Q: The target is a 3-hydroxyacyl-CoA dehydrogenase from Alphaproteobacteria, possibly only one domain of it. The binder is an 89-residue minibinder.
Target sequence: MRRSSSPAVSAPGSTCSSHGTTSTRHSVPRSMEEGSEMDKLTIGVVGFGVIGQRWAACFAHAGHDVRVYDPAERRETVLNEVLPALAADLDGLKGPAPATGAIRLFPTMAETLEGVDFVQENGPEDLSLKRRLLAEIEDHIGDEVIVASSSSALLVSDIQAECRVPGRIVLGHPFNPAHLMPLVEIVGGRATDPQAIARARAVYEDVGKKPVTLNREVTGHIALRLMGAMWREAIALVRDGVASVEDIDRAFMYGPGPKWTLQGSFISNSLNADGIEDFLRKYGPTYQAIWDTLLEARLDADTIRAVSASTGAATHGRGPEELRAARDAGLVGILRTVAEHGAL
Starting binder sequence: SSEEEIEKARERLFYFIYYFSDKYEDLDYIFIKLNNMPEEFYEKLAEFDNEYFGGEDVEPSEEQFDKYMEFFNEFLEEYFGEDAELYKL

Co-folded model of the target and the binder:
């Protein structure tokens, strides 16, 4: 069992010496940082699987101290291999942190959550386990401490139902790969305090995430619903022989994709007219007609086979590792471009 | 199997998936799939859990994970027949 108050660096302003003692800061004047920067926090990360590890890296890169609890024994590999790799990814995306926070693992929940300002929960996606985990978390934190769950499958209203203080419970759902993708979806349940949502949003913005807030719970939140809507049509077009996977993906990659990446669909479309109201009046009837023809899709065996064959052809013999490496390398460049030129 | 036995077996499976989460590129889809499995799956999962683990808490291992995948794949073949390959984790 690992019990260590070191080797992690513990003080505000402490850094890994290898990253930044002589680096010129390129991106942010101090006046901009003061307008959005909050005081150093102590963050509890409960659950240290793939998602928790990435959250810990993000919070630490932002200068917050991270206290980690996970009953699973896998700490040595994570500390010595995974966390350094995640830090390197974040340095590549954001530049070296001027000061990193410490990441420390603790053997008990009580030690982990002592004095924490915020908790990011990343435990298994089972409602019964989640409820017990939240109850244990609540035994060790003050009533004002926000608990944000990374859950993708469970409703906050169900998770919070047995909590002692349901008002502090929010969803803070990251997008994969969680340390690089800036999106975090925030939603409350029926009992969530609006101030808990506001606080979670502020913490995520400070960490460099781009939070979006849902006013109520819906299946798939925002991003997955948009992806699902587009993909249902794309799958139907392949099923019906309208176009190959390759041509469909190229139509998005070289058409609306880049523009929407920079500005979103609403701002981008508004530029095609004299603002969004003008766009809706001029082009709305065309979109209404298109919507009336959109196709239904079901993933029956024949459809899955057709999509699989066409997707296989689109790879042109490249394997998953090669494609993933190309994606990851390109993603950093795209996100940097969005940070510099993006509208939102 | 009782509701309590089913709940415990489900918890163990979800914990094993969580423990070996680095085997999956997108864990969100895995948990969504598991949460949408038919009720019969969880009834049979409870039977498997009692037969293989005796209902006891155990530390996850690769061998035990492989047993879960064998069970899962066998259920898929029985429930979905020829389409089972499409639903594997």
């Amino acid at each position: 069992m690992r019990r260590s108050s070191s080797p992690a660096v513990s003080a505000p302003g402490s850094t890994c010496s290898s990253h930044g003692t002589t680096s010129t800061r390129h991106s942010v004047p101090r006046s901009m940082e003061e307008g959005s920067e909050m005081d150093k926090l102590t963050i509890g990360v409960v659950g240290f699987g793939v998602i928790g590890q990435r959250w810990a890296a993000c919070f630490a890169h932002a200068g917050h101290d991270v206290r980690v609890y996970d009953p699973a024994e896998r700490r040595e590999t994570v500390l010595n291999e995974v966390l350094p790799a995640l830090a390197a990814d974040l340095d590549g995306l954001k530049g070296p942190a001027p000061a990193t926070g410490a990441i420390r693992l603790f053997p008990t929940m009580a030690e982990t959550l002592e004095g924490v300002d915020f908790v990011q929960e990343n435990g298994p996606e089972d409602l019964s386990l989640k409820r017990r985990l939240l109850a244990e978390i609540e035994d060790h934190i003050g009533d004002e401490v926000i608990v944000a769950s990374s859950s993708s499958a469970l409703l906050v209203s169900d998770i919070q139902a047995e909590c002692r203080v349901p008002g502090r419970i929010v969803l803070g759902h990251p997008f994969n790969p969680a340390h690089l993708m800036p999106l975090v979806e925030i939603v409350g349940g029926r009992a969530t305090d609006p101030q808990a949502i506001a606080r979670a949003r502020a913490v995520y913005e400070d960490v460099g995430k781009k939070p979006v807030t849902l006013n109520r719970e819906v299946t798939g939140h925002i991003a997955l619903r948009l992806m699902g809507a587009m993909w249902r049509e794309a799958i139907a077009l392949v099923r019906d022989g309208v176009a190959s996977v390759e041509d469909i993906d190229r139509a998005f990659m070289y058409g609306p994709g880049p523009k929407w990446t920079l500005q979103g669909s609403f701002i981008s479309n508004s530029l095609n007219a004299d603002g969004i109201e003008d766009f809706l009046r001029k082009y709305g009837p065309t979109y209404q007609a298109i919507w009336d023809t959109l196709l239904e899709a079901r993933l029956d065996a024949d459809t899955i086979r057709a999509v699989s064959a066409s997707t296989g052809a689109a790879t042109h013999g490249r394997g998953p590792e090669e494609l993933r490496a190309a994606r990851d390398a390109g993603l950093v460049g795209i996100l940097r471009t969005v940070a510099e030129h993006g509208a939102l | 199997s009782s509701e309590e036995e089913i709940e415990k077996a489900r918890e163990r499976l979800f914990y094993f998936i969580y423990y070996f989460s680095d085997k999956y590129e997108d864990l969100d889809y895995i948990f969504i799939k598991l949460n949408n499995m038919p009720e019969e799956f969880y009834e049979k999962l409870a039977e498997f859990d009692n037969e293989y683990f005796g209902g006891e808490d155990v530390e996850p291992s690769e061998e035990q994970f492989d047993k879960y995948m064998e069970f899962f794949n066998e259920f898929l073949e029985e429930y979905f027949g020829e389409d089972a390959e499409l639903y594997k984790l």
How does the starting design sit?

A: Nothing here was measured in a laboratory; structures and binding effects alike are computed predictions. In the model, the binder lays helix 1 and helix 2 against the target, with helix 5 adding a smaller contact. On helix 1, binder Arg10 pairs with target Asp126, Glu11 with target Arg132, and Tyr18 reaches target Asp70 and the Phe48 backbone. Glu25, in the loop after helix 1, forms salt bridges with target Arg324 and Arg327. On helix 2, Asp28 hydrogen-bonds to target Ser152 and His173. On helix 5, Asp83 and Leu86 rest against target Ala301.

Q: Take glutamate 7 to glutamine, on helix 1. What does it do?

A: Glu7 hydrogen-bonds to target Ser128 and packs against it. The variant scores above the starting design, so the mutation is carried forward. Gln7 now hydrogen-bonds to target Asp126 instead. Elsewhere, binder Ser21 gains a hydrogen bond to the backbone of target Val50, and Asn35 gains one to the backbone of Glu125. A likely reason is that a neutral, polar side chain suits the acidic Asp126 better than a negative one.

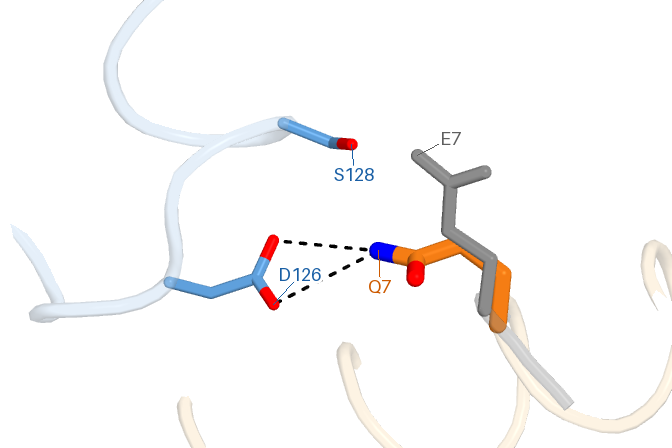
Glutamate 7 to glutamine beside target Asp126 and Ser128, with the old side chain gray, the new one orange and the target's residues blue. Only one of the repeated predictions is pictured each time, with dashes for its possible hydrogen bonds; the discussion ignores those that don't recur across predictions.

Q: Next, on helix 2, phenylalanine 31 to tyrosine together with lysine 33 to glutamine?

A: Phe31 packs on target Glu125, while Lys33 has no steady contact with the target. This variant scores above the best design so far, and both mutations are kept. Tyr31 touches target Pro124 as well as Glu125; Gln33 still touches nothing steadily. Tyrosine keeps the aromatic ring and adds a polar group, which may suit this mixed surface, but the pair was not separated, so neither mutation can claim the gain.

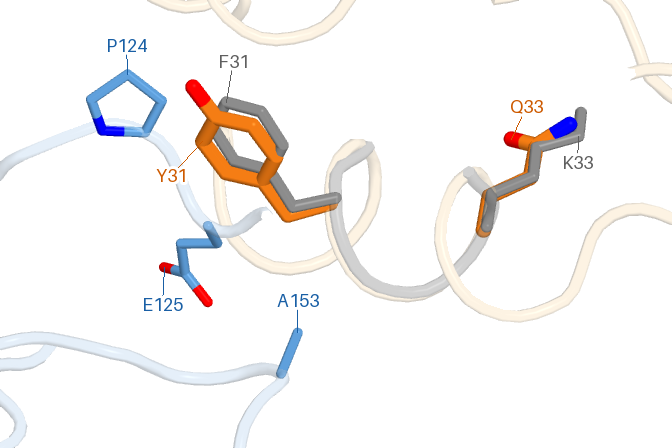
Phenylalanine 31 to tyrosine and lysine 33 to glutamine, near target Pro124, Glu125 and Ala153.

Q: What about glutamate 11 to arginine with tyrosine 31 to lysine?

A: Glu11 forms a salt bridge with target Arg132 and packs on Leu129, though it also sits near the like-charged Asp126. Tyr31 packs on Pro124 and Glu125. The variant scores far below the best design so far, which stays unchanged. The model no longer places the binder with confidence, so there are no new contacts to read. Arginine 11 would put a positive charge near Arg132, a plausible contributor, but the two mutations came together.

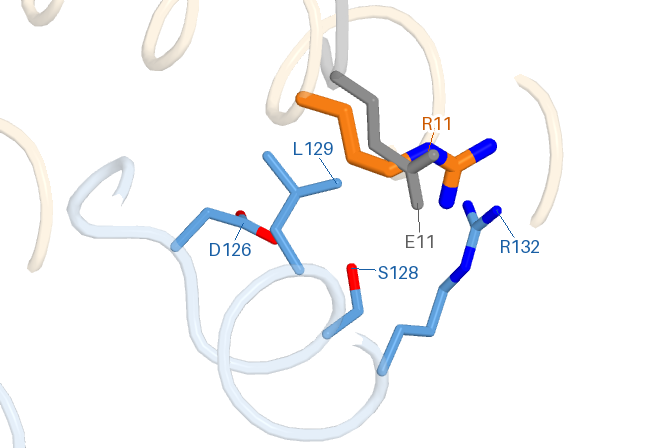
Glutamate 11 to arginine, with target Asp126, Ser128, Leu129 and Arg132.

Q: And isoleucine 17 to valine on helix 1, with glutamine 64 to asparagine on helix 4?

A: Neither old residue has a steady contact with the target. The variant scores above the best design so far, and both mutations are carried forward. The new residues don't touch the target steadily either; the one listed gain is binder Asn35 packing on target Ala153. The contacts don't explain how either mutation would help.

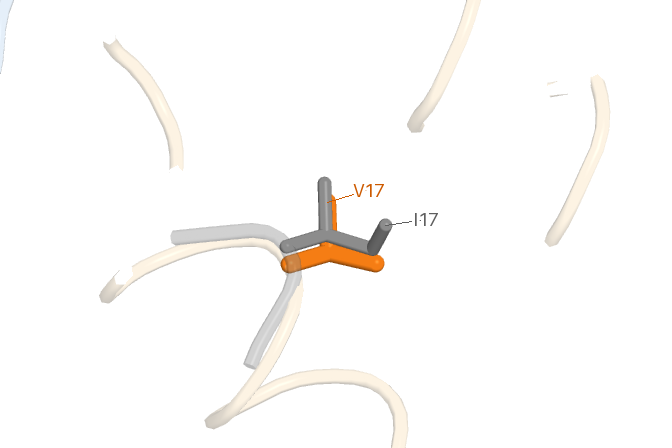
Isoleucine 17 to valine, with no target residue close enough to be drawn.

Q: Now glutamate 25 to arginine, in the loop, with leucine 86 to tyrosine on helix 5?

A: Glu25 forms salt bridges with target Arg324 and Arg327, and its backbone hydrogen-bonds to target Asn176. Leu86 packs on target Leu299 and Ile304. The variant scores below the best design so far, so neither mutation is kept. Arg25 now sits near the like-charged Arg324, and Tyr86 keeps Ile304 but loses Leu299. Tyr18 also loses its contacts with target Gly49. Charge repulsion at position 25 is a likely part of the cause, though the pair leaves the shares open.

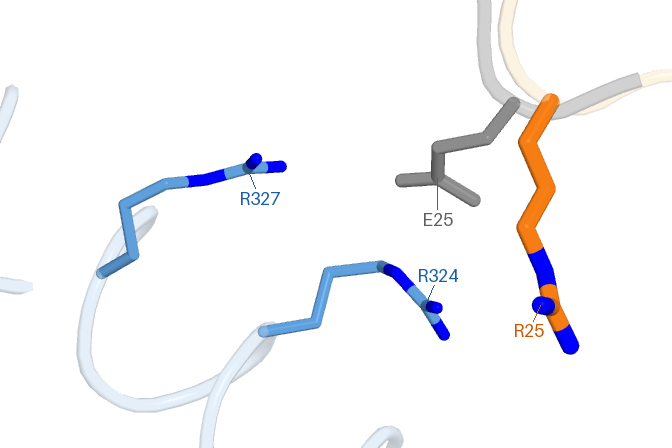
Glutamate 25 to arginine, facing target Arg324 and Arg327.

Q: Aspartate 22 to lysine, near the end of helix 1?

A: Asp22 only grazes target Val50. The variant scores below the best design so far, and the mutation is dropped. Lys22 grazes Val50 just as lightly. Elsewhere the picture is mixed: Asp83 gains a salt bridge with target Arg305, while Ser21 loses its packing on Val50 and Glu25 its backbone hydrogen bond to Asn176. The contacts at position 22 itself don't account for the result.

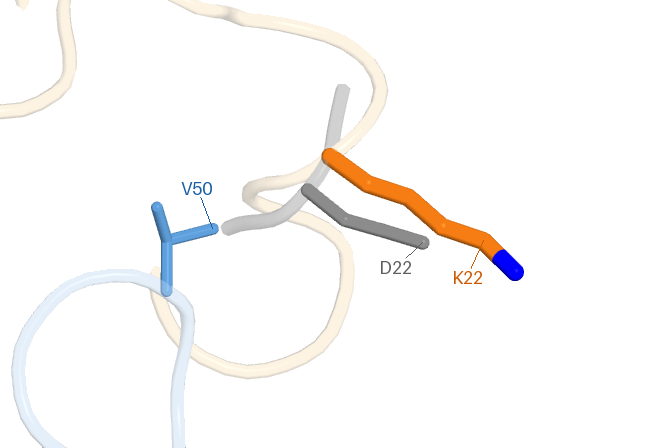
Aspartate 22 to lysine, beside target Val50.

Q: Serine 21 to methionine, one residue earlier?

A: Ser21 hydrogen-bonds to the backbone of target Val50 and packs on that residue. The variant scores below the best design so far, which remains in place. Met21 makes only slight contact with Val50, and Asn35 loses Ala153, although Asp22 gains a salt bridge with target Arg74. Probably the nonpolar methionine cannot replace serine's hydrogen bond.

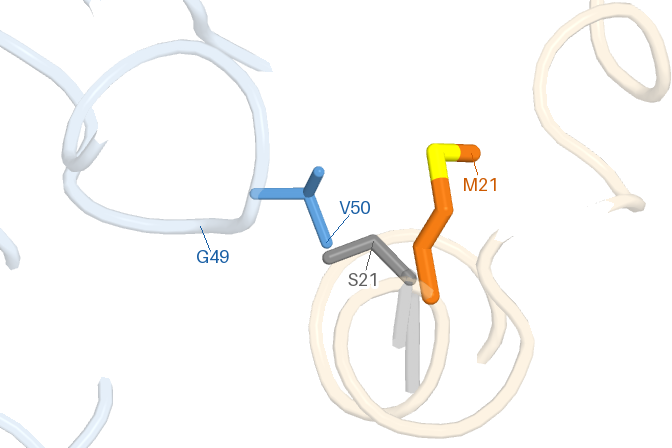
Serine 21 to methionine, near target Gly49 and Val50.

Q: Arginine 10 to aspartate with glutamate 11 to proline, both on helix 1?

A: Arg10 forms a salt bridge with target Asp126; Glu11 forms one with Arg132 and packs on Leu129. The variant scores far below the best design so far, and both mutations are rejected. Asp10 has no steady contact, and Pro11 packs only on Asp126 and Leu129. Gln7 also loses its hydrogen bond to Asp126. The loss of two salt bridges fits the drop, but the effects can't be split.

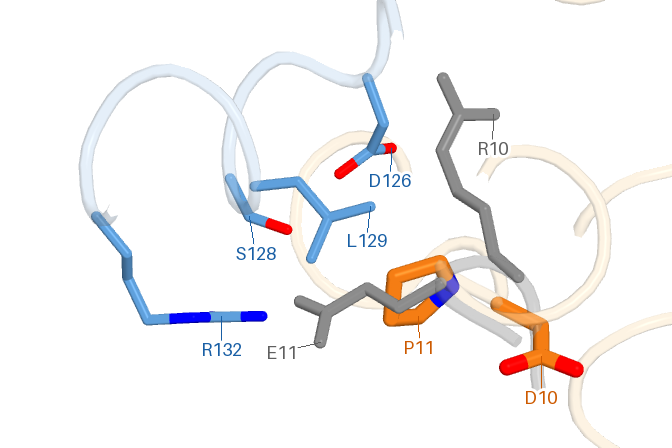
Arginine 10 to aspartate and glutamate 11 to proline, with target Asp126, Ser128, Leu129 and Arg132.

Q: Serine 21 to isoleucine?

A: Again, the residue replaced is the serine that hydrogen-bonds to the backbone of target Val50. This variant scores far below the best design so far and is not kept. Ile21 lightly brushes target Gly49, Val50 and Arg74, while Glu25 loses its salt bridge with Arg324. As with methionine, a nonpolar side chain probably cannot make up for the lost hydrogen bond.

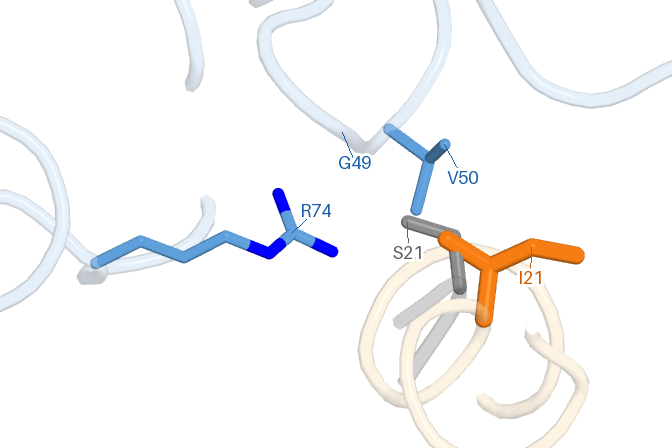
Serine 21 to isoleucine, near target Gly49, Val50 and Arg74.

Q: Isoleucine 32 to glycine, on helix 2?

A: Ile32 packs on target Ala153. The variant scores far below the best design so far, so isoleucine stays. Gly32 has no steady target contact. Tyr18, Ser21 and Asp28 each lose some packing, while Tyr15, Asp83 and Leu86 pick up new contacts. The likely reason is that glycine has no side chain to cover the small nonpolar Ala153.

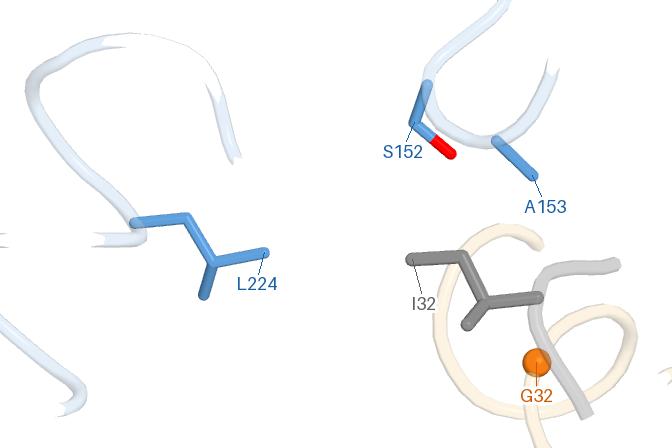
Isoleucine 32 to glycine, with target Ser152, Ala153 and Leu224.

Q: Glutamate 25 to lysine, with nothing else changed?

A: This removes the salt bridges with target Arg324 and Arg327. The variant scores far below the best design so far, and glutamate is retained. Lys25 sits near the like-charged Arg324, the backbone hydrogen bond to Asn176 is gone, and Tyr18 loses Gly49. Repulsion between positive charges is the likely reason, and here no second mutation clouds it.

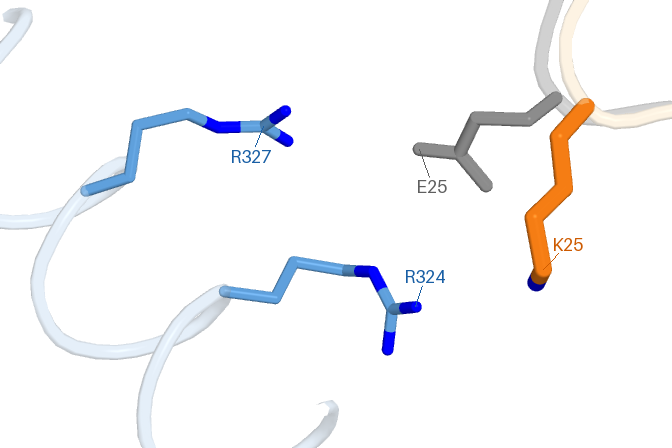
Glutamate 25 to lysine, facing target Arg324 and Arg327.

Q: Glutamate 11 to glutamine with aspartate 28 to proline?

A: Glu11 holds the salt bridge with target Arg132, and Asp28 hydrogen-bonds to target Ser152 and His173. The variant scores far below the best design so far; neither mutation is kept. Gln11 hydrogen-bonds to Ser128 and Arg132 and still packs on Leu129, but Pro28 keeps only its packing on Ser152. The lost salt bridge and the lost hydrogen bonds may both matter.

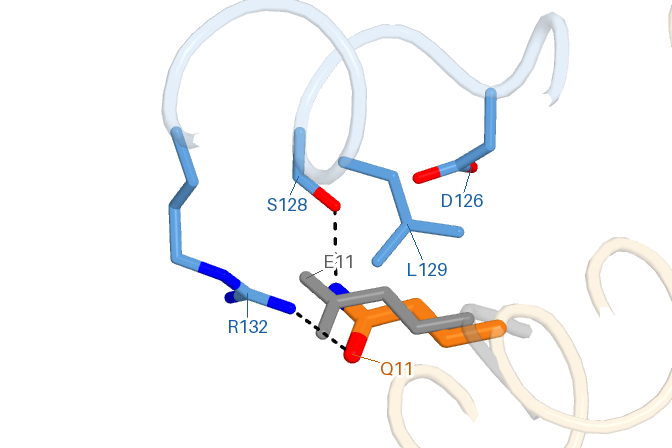
Glutamate 11 to glutamine, with target Asp126, Ser128, Leu129 and Arg132.

Q: Glutamate 11 to aspartate with tyrosine 18 to arginine?

A: Alongside Glu11's salt bridge, this replaces Tyr18, which packs on target Gly47, Gly49, Asp70, Gly123 and Pro124 and hydrogen-bonds to Asp70 and to the backbones of Phe48 and Gly49. The variant scores far below the best design so far, which stands. The binder has no reliable predicted placement, so new contacts can't be read. Losing the tyrosine's aromatic ring may contribute, but this pair can't show how much.

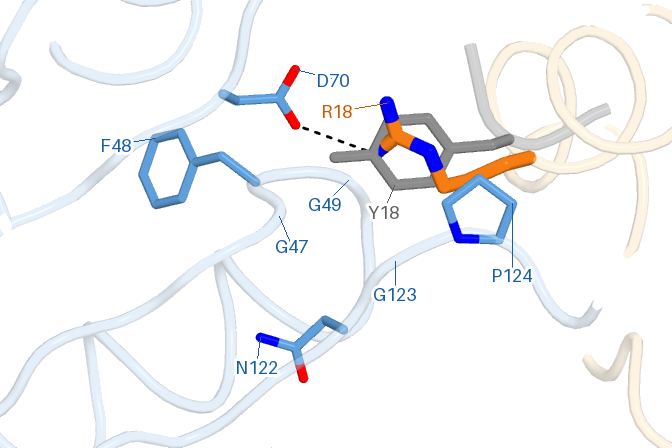
Tyrosine 18 to arginine, with target Gly47, Phe48, Gly49, Asp70, Asn122, Gly123 and Pro124.

Q: Glutamate 11 to glutamine with tyrosine 29 to lysine?

A: Glu11 is the partner of target Arg132; Tyr29, on helix 2, only skims target Leu224 and Met227. The variant scores far below the best design so far, and both mutations are discarded. Gln11 keeps Leu129 and a hydrogen bond to Arg132, Lys29 has no steady contact, and Gln7 loses Asp126. Replacing a charged partner of Arg132 with a neutral one is a plausible factor, not an isolated one.

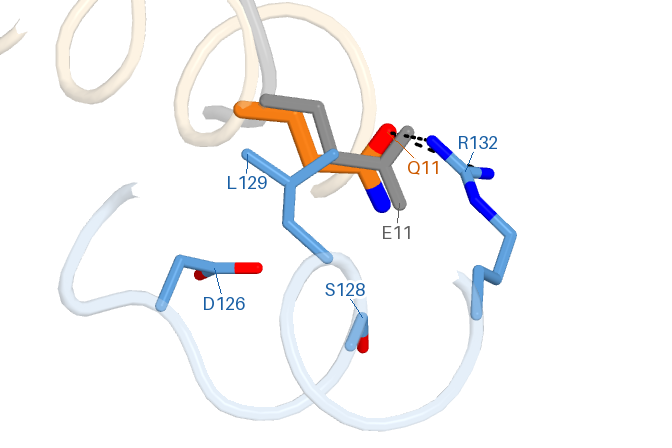
Glutamate 11 to glutamine in the variant that also changes tyrosine 29, with target Asp126, Ser128, Leu129 and Arg132.

Q: Glutamate 11 to aspartate alone?

A: The charge stays the same, and the contacts at stake are again Arg132 and Leu129. The variant scores far below the best design so far, so glutamate remains. Yet Asp11 keeps the salt bridge and the packing, and Gln7 and Arg10 even gain contacts. Aspartate's shorter side chain may fit less well, but the listed contacts don't explain so large a drop.

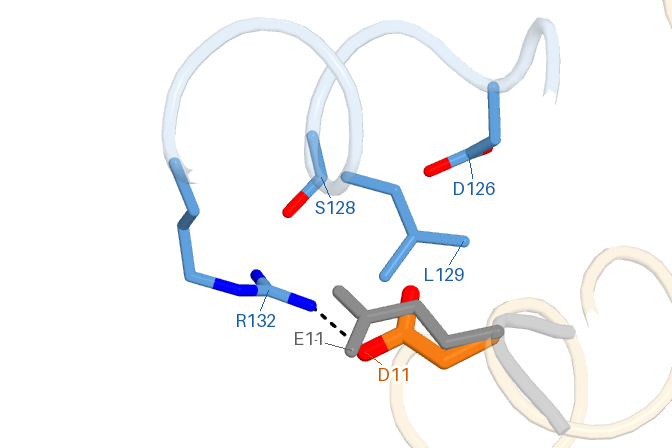
Glutamate 11 to aspartate, with target Asp126, Ser128, Leu129 and Arg132.

Q: Tyrosine 31 to aspartate with glutamate 82 to arginine, in the loop before helix 5?

A: Tyr31 packs on target Pro124 and Glu125, and Glu82 packs on target Ala301. The variant scores level with the best design so far, so neither mutation is adopted. Asp31 loses Pro124 and sits near the like-charged Glu125; Arg82 has no steady contact. These losses would suggest a drop, and the contacts don't show what offsets them.

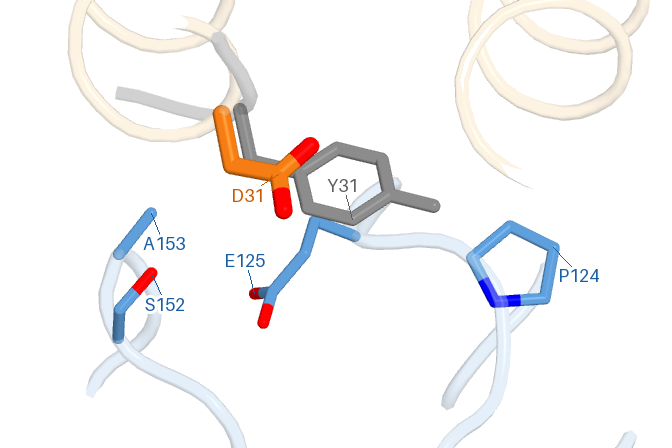
Tyrosine 31 to aspartate, with target Pro124, Glu125, Ser152 and Ala153.

Q: Which design is the overall best?

A: It is the one carrying glutamine 7, valine 17, tyrosine 31, glutamine 33 and asparagine 64. It scores far above the starting design, and its predicted interface is confident.
Final binder sequence: SSEEEIQKARERLFYFVYYFSDKYEDLDYIYIQLNNMPEEFYEKLAEFDNEYFGGEDVEPSEENFDKYMEFFNEFLEEYFGEDAELYKL

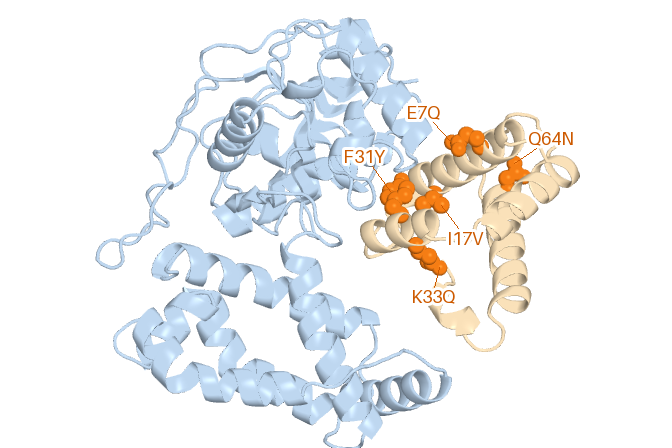
The whole final complex, target pale blue and binder pale orange, with the side chains that differ from the start as orange spheres.

Q: So what does this target want from a binder?

A: The predictions favor glutamate at 11, facing Arg132: every variant that changes it scores far below, though only aspartate was tested alone. They favor a negative side chain at 25 against Arg324 and Arg327; lysine alone fares far worse, and arginine also loses, in a pair. Position 21 favors small, polar serine by the Val50 backbone, over methionine or isoleucine. Position 32 favors a nonpolar side chain on Ala153 over bare glycine, the only replacement tried. Position 7 favors neutral, polar glutamine near Asp126.

Other positions are less certain. Arg10, Tyr18 and Asp28 make sensible polar or charged contacts, but were changed only in pairs. Tyrosine at 31 looks suitable rather than essential, since a pair containing aspartate there comes out level. What to avoid, on these predictions, is positive charge beside Arg324 and Arg327, nonpolar bulk at 21, and any trade of Glu11, even for a residue that appears to keep its contacts.